A site that combined exposed lysines and arginines with a patch of valine, leucine and isoleucine posed a chemical problem: a binder had to accommodate charged groups that favor water while covering hydrocarbon that avoids it. The site belonged to a DUF2147 domain-containing protein from Pseudovibrio, and the starting design was a helical minibinder of 63 residues.

Target sequence: MIRFLNASIKRLSIALSLFLLSYLHSFAGDPTGVWLRASGTSKIKITKCGEAYCGHLAWVKDPRNDIHNPDKSKRNRPLRGIQTVIDMKPDGENSWSGSLYNALDGKTYKGKMKLLSANKLSLKGCVLGGLICKGENWTRTQ

Starting binder sequence: SDDDEEYLEMFFDLKGQALALFEKLAKKAEANGGKLNKKDEKLYKKAMKLFMELMRDFREYFQ

Computed backbone of the complex, before any changes:
Amino acid sequence: MIRFLNASIKRLSIALSLFLLSYLHSFAGDPTGVWLRASGTSKIKITKCGEAYCGHLAWVKDPRNDIHNPDKSKRNRPLRGIQTVIDMKPDGENSWSGSLYNALDGKTYKGKMKLLSANKLSLKGCVLGGLICKGENWTRTQ
Amino acid sequence: SDDDEEYLEMFFDLKGQALALFEKLAKKAEANGGKLNKKDEKLYKKAMKLFMELMRDFREYFQ
Repeated sequence: MIRFLNASIKRLSIALSLFLLSYLHSFAGDPTGVWLRASGTSKIKITKCGEAYCGHLAWVKDPRNDIHNPDKSKRNRPLRGIQTVIDMKPDGENSWSGSLYNALDGKTYKGKMKLLSANKLSLKGCVLGGLICKGENWTRTQ
Repeated sequence: SDDDEEYLEMFFDLKGQALALFEKLAKKAEANGGKLNKKDEKLYKKAMKLFMELMRDFREYFQ
């Protein structure tokens, strides 16, 4: 009786451990959705683009144009709808690398994004091969 | 404006990081007879280029 109960407890414990391990691996999340920047001044819609992820400004608190864009022909386009998250390809678990366009200065940075939880996304833009970076966390709204 | 405030925060953050890198490289040179190794010399040149671009962009932003 006790020996069979111990075997059943060990099988349940193994099954629970496999379930927990599977749950942790299932935690490889999906970065698609609508994300609010830390500043609260814009929302980015992230969608799949081929094998990568891309993001476009879905909402801007203060509607304005892309006036700092290095391409003069693009400076009259509204910020809403522009691509800011560019070609984010997998580089690890819940982690992607690509480019980030910053409309404030019109520059494109080497970018990294990491899904920290189901509703929290880390964005980081870098220069000098990653030695100088600025990052923030975005919060899922959809 | 909110944009101007966000730009200024970014500018001073990046400037501070560049200055910290220069200080680190200066300390390395001081500990090594006043010279940087080849890798750090290349890094110094790239960081100086970044710093000069950052200063130029700052001046142009407020024109």

All structures and binding outcomes here were computed predictions, and none was measured experimentally.

At the start, binder Asp2, Asp3, Glu6, Asp13 and Asp57 formed salt bridges with target Lys61, Arg64, Arg37, Lys134 and Lys107, respectively. Binder Gln17, Leu43 and Leu50 met the target's hydrophobic patch of Val127, Leu128, Leu131 and Ile132. Each variant was built from, and compared with, the best design up to that point, called the baseline.

## Variant 1: p.Glu53Asp

The prediction for p.Glu53Asp was enhanced affinity. Neither acid at this helix 2 position made steady contact with the target. Elsewhere, binder Tyr7 settled against target Asp105, and binder Asp3 approached the like charge of target Asp62. These shifts did not clearly explain the gain. The variant became the baseline.

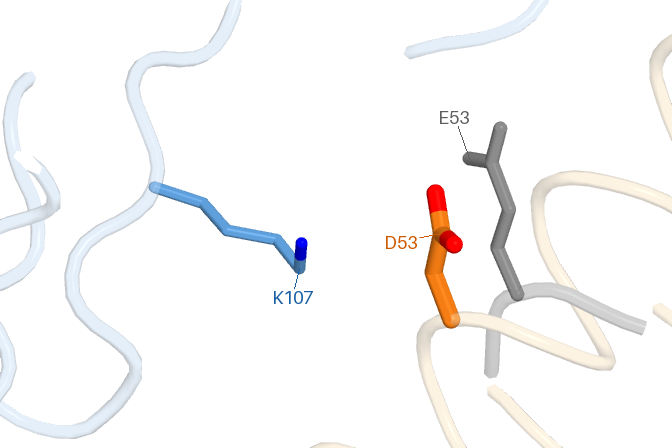
The p.Glu53Asp replacement, with the old side chain in gray, the new one in orange and target Lys107 in blue. Each close-up shows one of several predicted models, with close polar atoms joined by dashes; a bond that most other predictions lack is treated as absent in the text.

## Variant 2: p.Leu21Ile

In the p.Leu21Ile variant, predicted recognition of the target was intact. On helix 1, leucine had only grazed target Leu128, whereas isoleucine rested against target Ile132. Binder Tyr7 lost its contact with target Asp105, possibly offsetting the new packing. Leu21 stayed.

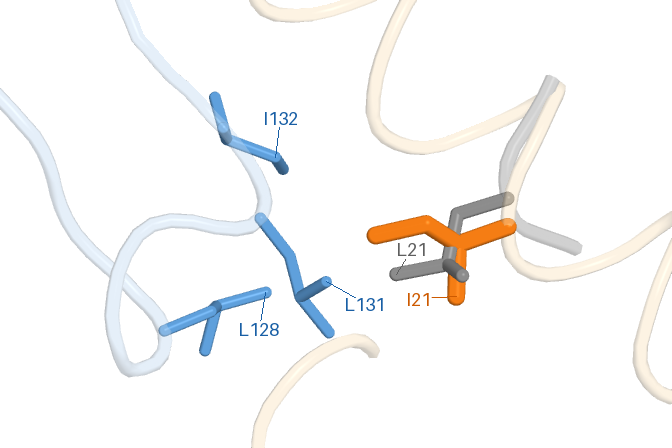
The p.Leu21Ile replacement with target Leu128, Leu131 and Ile132.

## Variant 3: p.Met10Leu

The replacement p.Met10Leu was worth a look, because it improved modelled binding. Both helix 1 side chains lay against target Asp105 and Lys134, but binder Asp13 now also packed against that lysine. Leucine is branched and less flexible than methionine, so it may have filled the space at a lower cost in lost motion. Leu10 was carried forward.

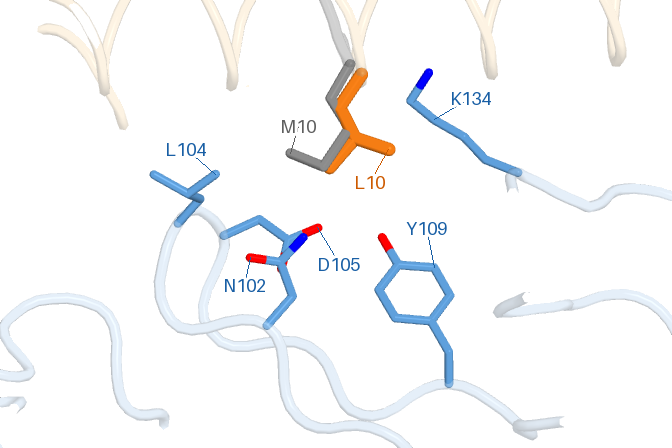
The p.Met10Leu replacement with target Asn102, Leu104, Asp105, Tyr109 and Lys134.

## Variant 4: p.Leu10Gln

In the predictions, p.Leu10Gln appeared to impair binding. Glutamine hydrogen-bonded to target Asn102 and still touched Lys134, but gave up target Asp105, while binder Asp13 lost its packing against Lys134. The hydrogen bond probably did not repay the lost packing and the cost of stripping water from an amide. Leu10 remained.

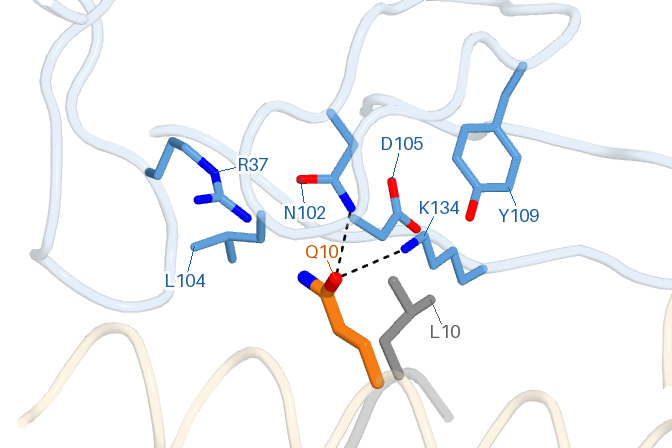
The p.Leu10Gln replacement among target residues including Asn102, Asp105 and Lys134.

## Variant 5: p.Glu6Tyr

As modelled, p.Glu6Tyr left the binder holding the target far less tightly. Tyrosine kept this helix 1 position in contact with target Leu104, but the salt bridge to target Arg37 became a hydrogen bond. Pairing with the arginine's charge apparently mattered more than relieving repulsion from nearby target Glu136. Glu6 was retained.

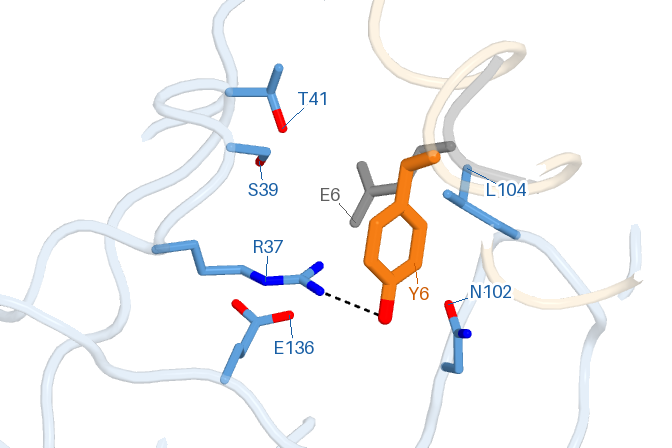
The p.Glu6Tyr replacement among target residues including Arg37, Leu104 and Glu136.

## Variant 6: p.Tyr61Thr

For p.Tyr61Thr, predicted affinity was far lower than the baseline's. Threonine, near the end of helix 2, touched target His68 as tyrosine had, but the salt bridge from binder Asp57 to target Lys107 disappeared. The large ring may have helped seat this end of the helix. Tyr61 stayed.

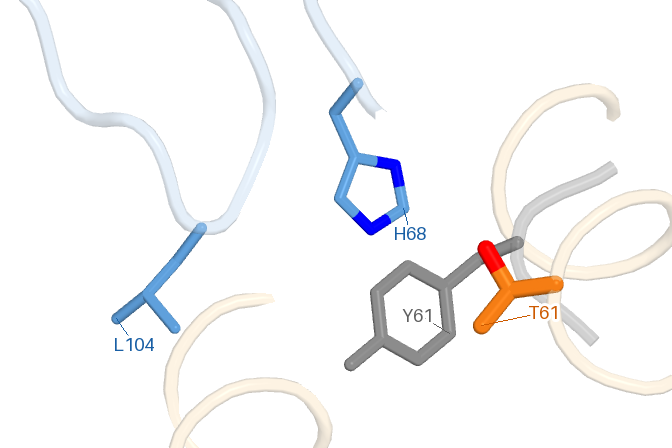
The p.Tyr61Thr replacement with target His68 and Leu104.

## Variant 7: p.Leu10Tyr

The prediction for p.Leu10Tyr was sharply reduced affinity. Tyrosine kept leucine's packing partners, added target Tyr109, and hydrogen-bonded to target Asp105 and Tyr109. However, binder Tyr7 and Asp13 no longer packed against target Asp105 and Lys134, respectively. The bulky ring seemed to gain contacts at its neighbors' expense, and it was not kept.

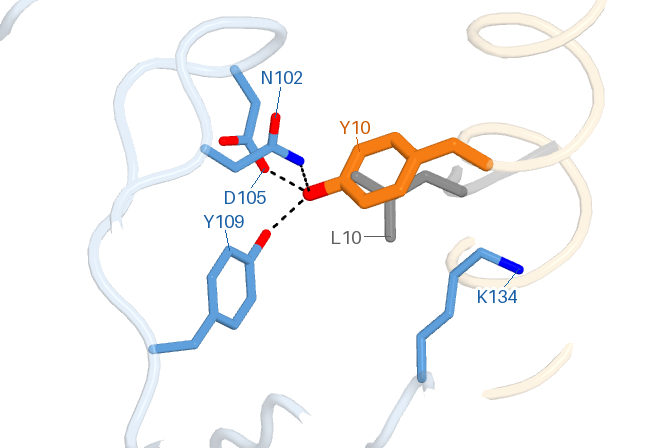
The p.Leu10Tyr replacement with target Asn102, Asp105, Tyr109 and Lys134.

## Variant 8: p.Tyr61Phe

In the p.Tyr61Phe variant, computed recognition of the target was poorer. Both rings lay against target His68, so the contacts did not explain the loss. Together with the larger decline for threonine, the result suggested that both the ring and its hydroxyl contributed. The baseline kept tyrosine.

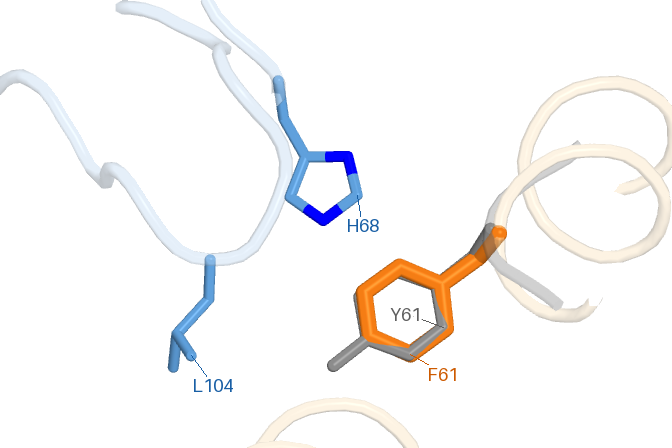
The p.Tyr61Phe replacement with target His68 and Leu104.

## Variant 9: p.Leu21Tyr

The replacement p.Leu21Tyr deserved a look, because it impaired predicted binding. Leucine's glancing contact with target Leu128 gave way to tyrosine packing against target Leu131, which did not itself account for the decline. Since isoleucine had been tolerated, the position may have preferred a smaller aliphatic group. Leu21 remained.

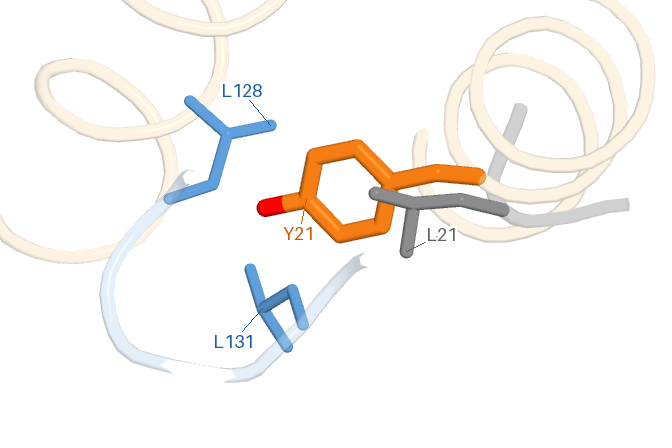
The p.Leu21Tyr replacement with target Leu128 and Leu131.

## Variant 10: p.Gln17Tyr

In the predictions, p.Gln17Tyr appeared to impair binding severely. From helix 1, glutamine had rested on target Ile132 and hydrogen-bonded to the backbone of target Cys133. The variant could not be placed reliably on the target, so its contacts were unknown, and loss of that bond was only a plausible cause. Gln17 was retained.

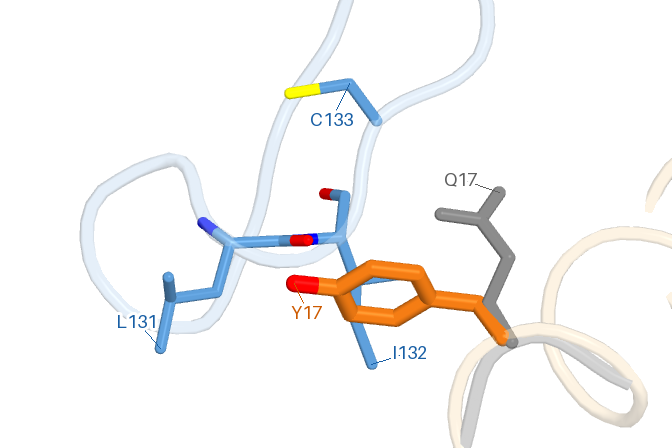
The p.Gln17Tyr variant laid onto the baseline's pose, with target Leu131, Ile132 and Cys133.

## Variant 11: p.Ala18Tyr

As modelled, p.Ala18Tyr left the binder holding the target more tightly. Alanine on helix 1 had scarcely reached target Ile132, whereas tyrosine packed against it. On helix 2, binder Lys46 and Ala47 also came to rest on target Leu128. Fuller burial of the hydrophobic patch was a likely explanation, and Tyr18 joined the baseline.

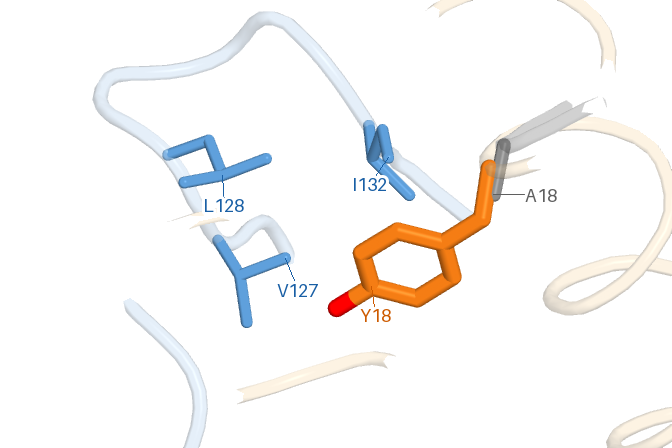
The p.Ala18Tyr replacement with target Val127, Leu128 and Ile132.

## Variant 12: p.Glu9Asp

For p.Glu9Asp, predicted affinity was similar to the baseline's. Neither acid at this helix 1 position had a lasting target partner, so shortening the side chain while keeping its charge probably disturbed little. Glu9 stayed.

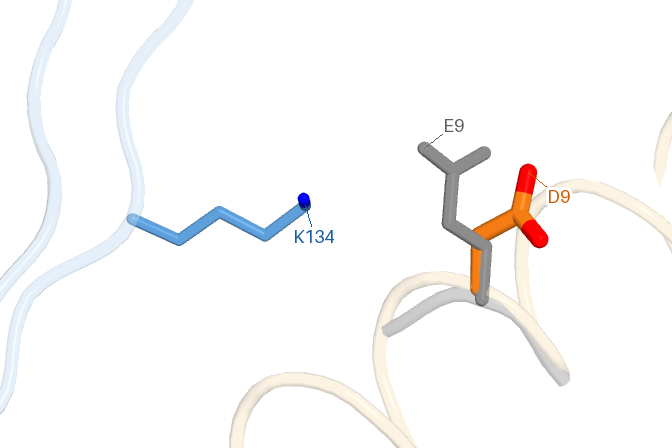
The p.Glu9Asp replacement with target Lys134.

## Variant 13: p.Asp13Ser

The prediction for p.Asp13Ser was essentially unchanged affinity. On helix 1, the salt bridge to target Lys134 became a simple packing contact. Meanwhile, binder Asp2 met target Thr41, and binder Glu6 hydrogen-bonded to target Ser39. Either these contacts compensated or the bridge had contributed little, as is common for charge pairs exposed to water. Asp13 remained.

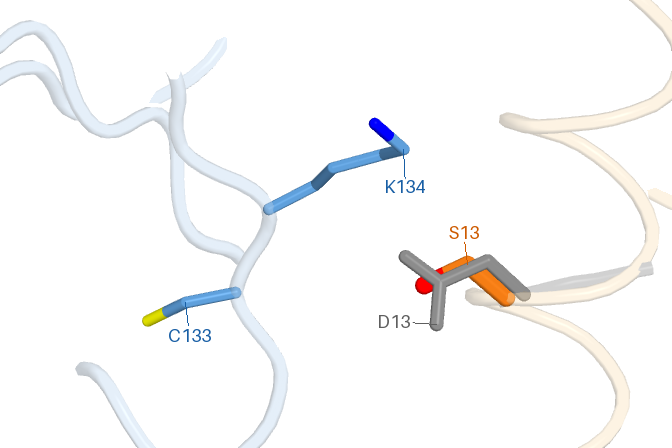
The p.Asp13Ser replacement with target Cys133 and Lys134.

## Variant 14: p.Ala47Val

In the p.Ala47Val variant, modelled recognition of the target was far poorer. Alanine on helix 2 had sat against target Leu128, yet the larger valine only brushed it, and binder Asp13 lost its salt bridge to target Lys134. Serine had shown that bridge to be dispensable, so its loss more likely signalled a shifted fit around the branched valine. Ala47 was kept.

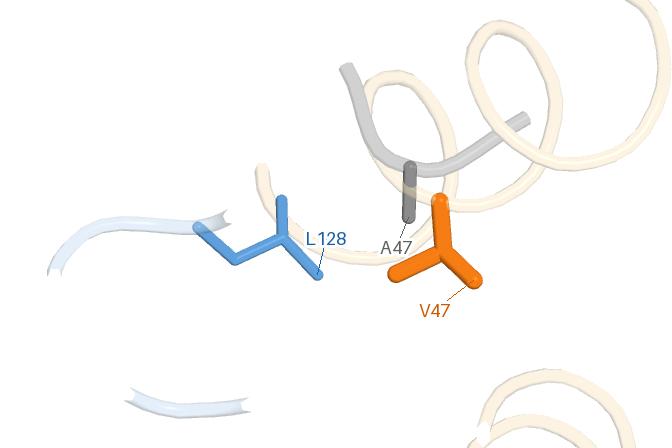
The p.Ala47Val replacement with target Leu128.

## Variant 15: p.Gln17Met

The replacement p.Gln17Met merited a look, because it weakened computed binding. Methionine packed against target Ile132 and Cys133, but lacked glutamine's hydrogen bond to the Cys133 backbone. Because the two side chains are similar in size, the comparison pointed to the value of the amide. Gln17 stayed.

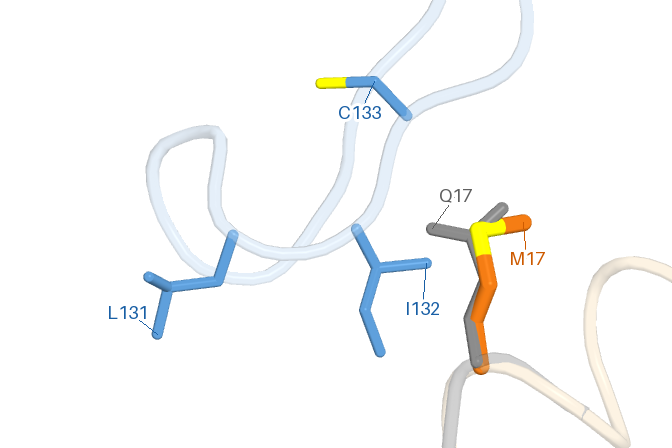
The p.Gln17Met replacement with target Leu131, Ile132 and Cys133.

## Variant 16: p.Gln17His

In the predictions, p.Gln17His appeared to weaken binding greatly. Histidine kept the contact with target Ile132 but lost the backbone hydrogen bond. New packing of binder Leu21 against target Leu131, and of binder Leu43 against target Leu128, did not compensate. Both rings tried here fared worse than methionine, suggesting that a slender, flexible shape also mattered. The baseline was unchanged.

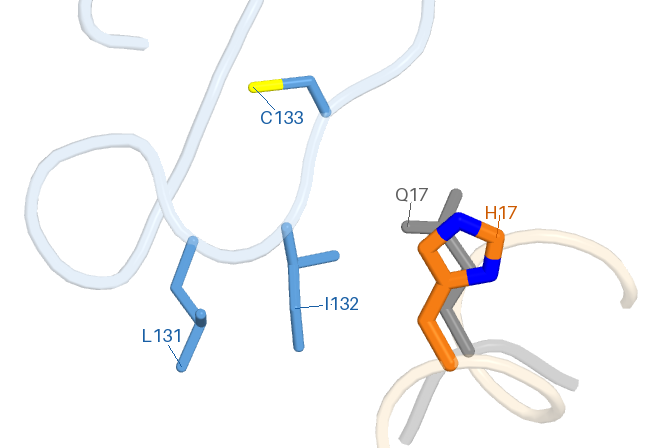
The p.Gln17His replacement with target Leu131, Ile132 and Cys133.

## Variant 17: p.Tyr18Trp

As modelled, p.Tyr18Trp left the binder holding the target less tightly. Tryptophan kept tyrosine's contact with target Ile132 and also reached target Val127 and Leu128. The broader contact did not explain the decline, although the larger ring may have fitted less comfortably. Tyr18 was retained.

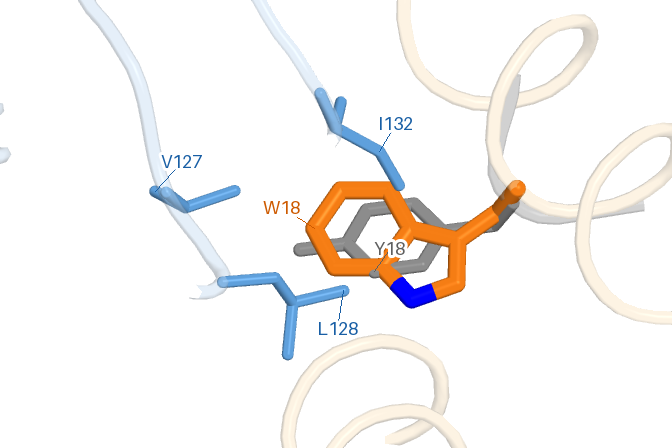
The p.Tyr18Trp replacement with target Val127, Leu128 and Ile132.

## The resulting design

The best design overall was p.Met10Leu/p.Ala18Tyr/p.Glu53Asp. It was predicted to bind far better than the starting design, and its interface was modelled with confidence.

Final binder sequence: SDDDEEYLELFFDLKGQYLALFEKLAKKAEANGGKLNKKDEKLYKKAMKLFMDLMRDFREYFQ

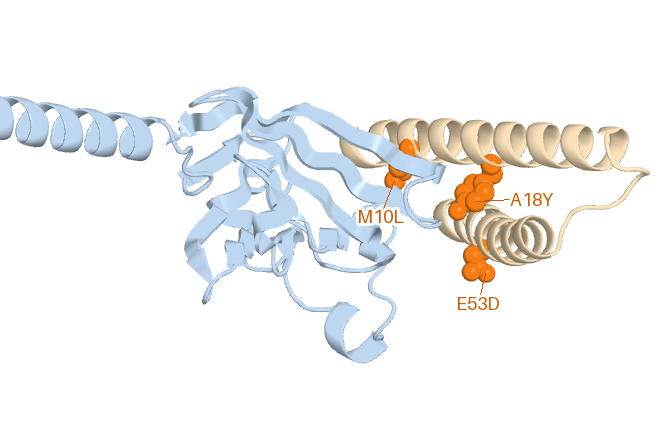
The whole final complex, with the target in pale blue, the binder in pale orange and the side chains that differ from the start as orange spheres.

Across the polar part of the site, the predictions favored an acid at binder position 6 facing target Arg37, and tyrosine at 61 against target His68. At binder position 10, leucine was preferred to methionine, glutamine or tyrosine, even beside charged target residues. Aspartate was favored over glutamate at 53 without an evident contact, while the charge at 13 was optional. The salt bridges of binder Asp2, Asp3 and Asp57 and the packing of Leu43 and Leu50 persisted, but these residues were never replaced.

At the hydrophobic patch, the predictions favored glutamine at binder position 17 to reach the backbone of target Cys133, tyrosine at 18 to cover target Ile132, leucine or isoleucine at 21, and a small alanine at 47 against target Leu128. They disfavored rings at 6, 10, 17 and 21, further bulk at 18 or 47, and trimming of Tyr61. Added contacts alone were a poor guide to predicted affinity, especially when they displaced existing ones.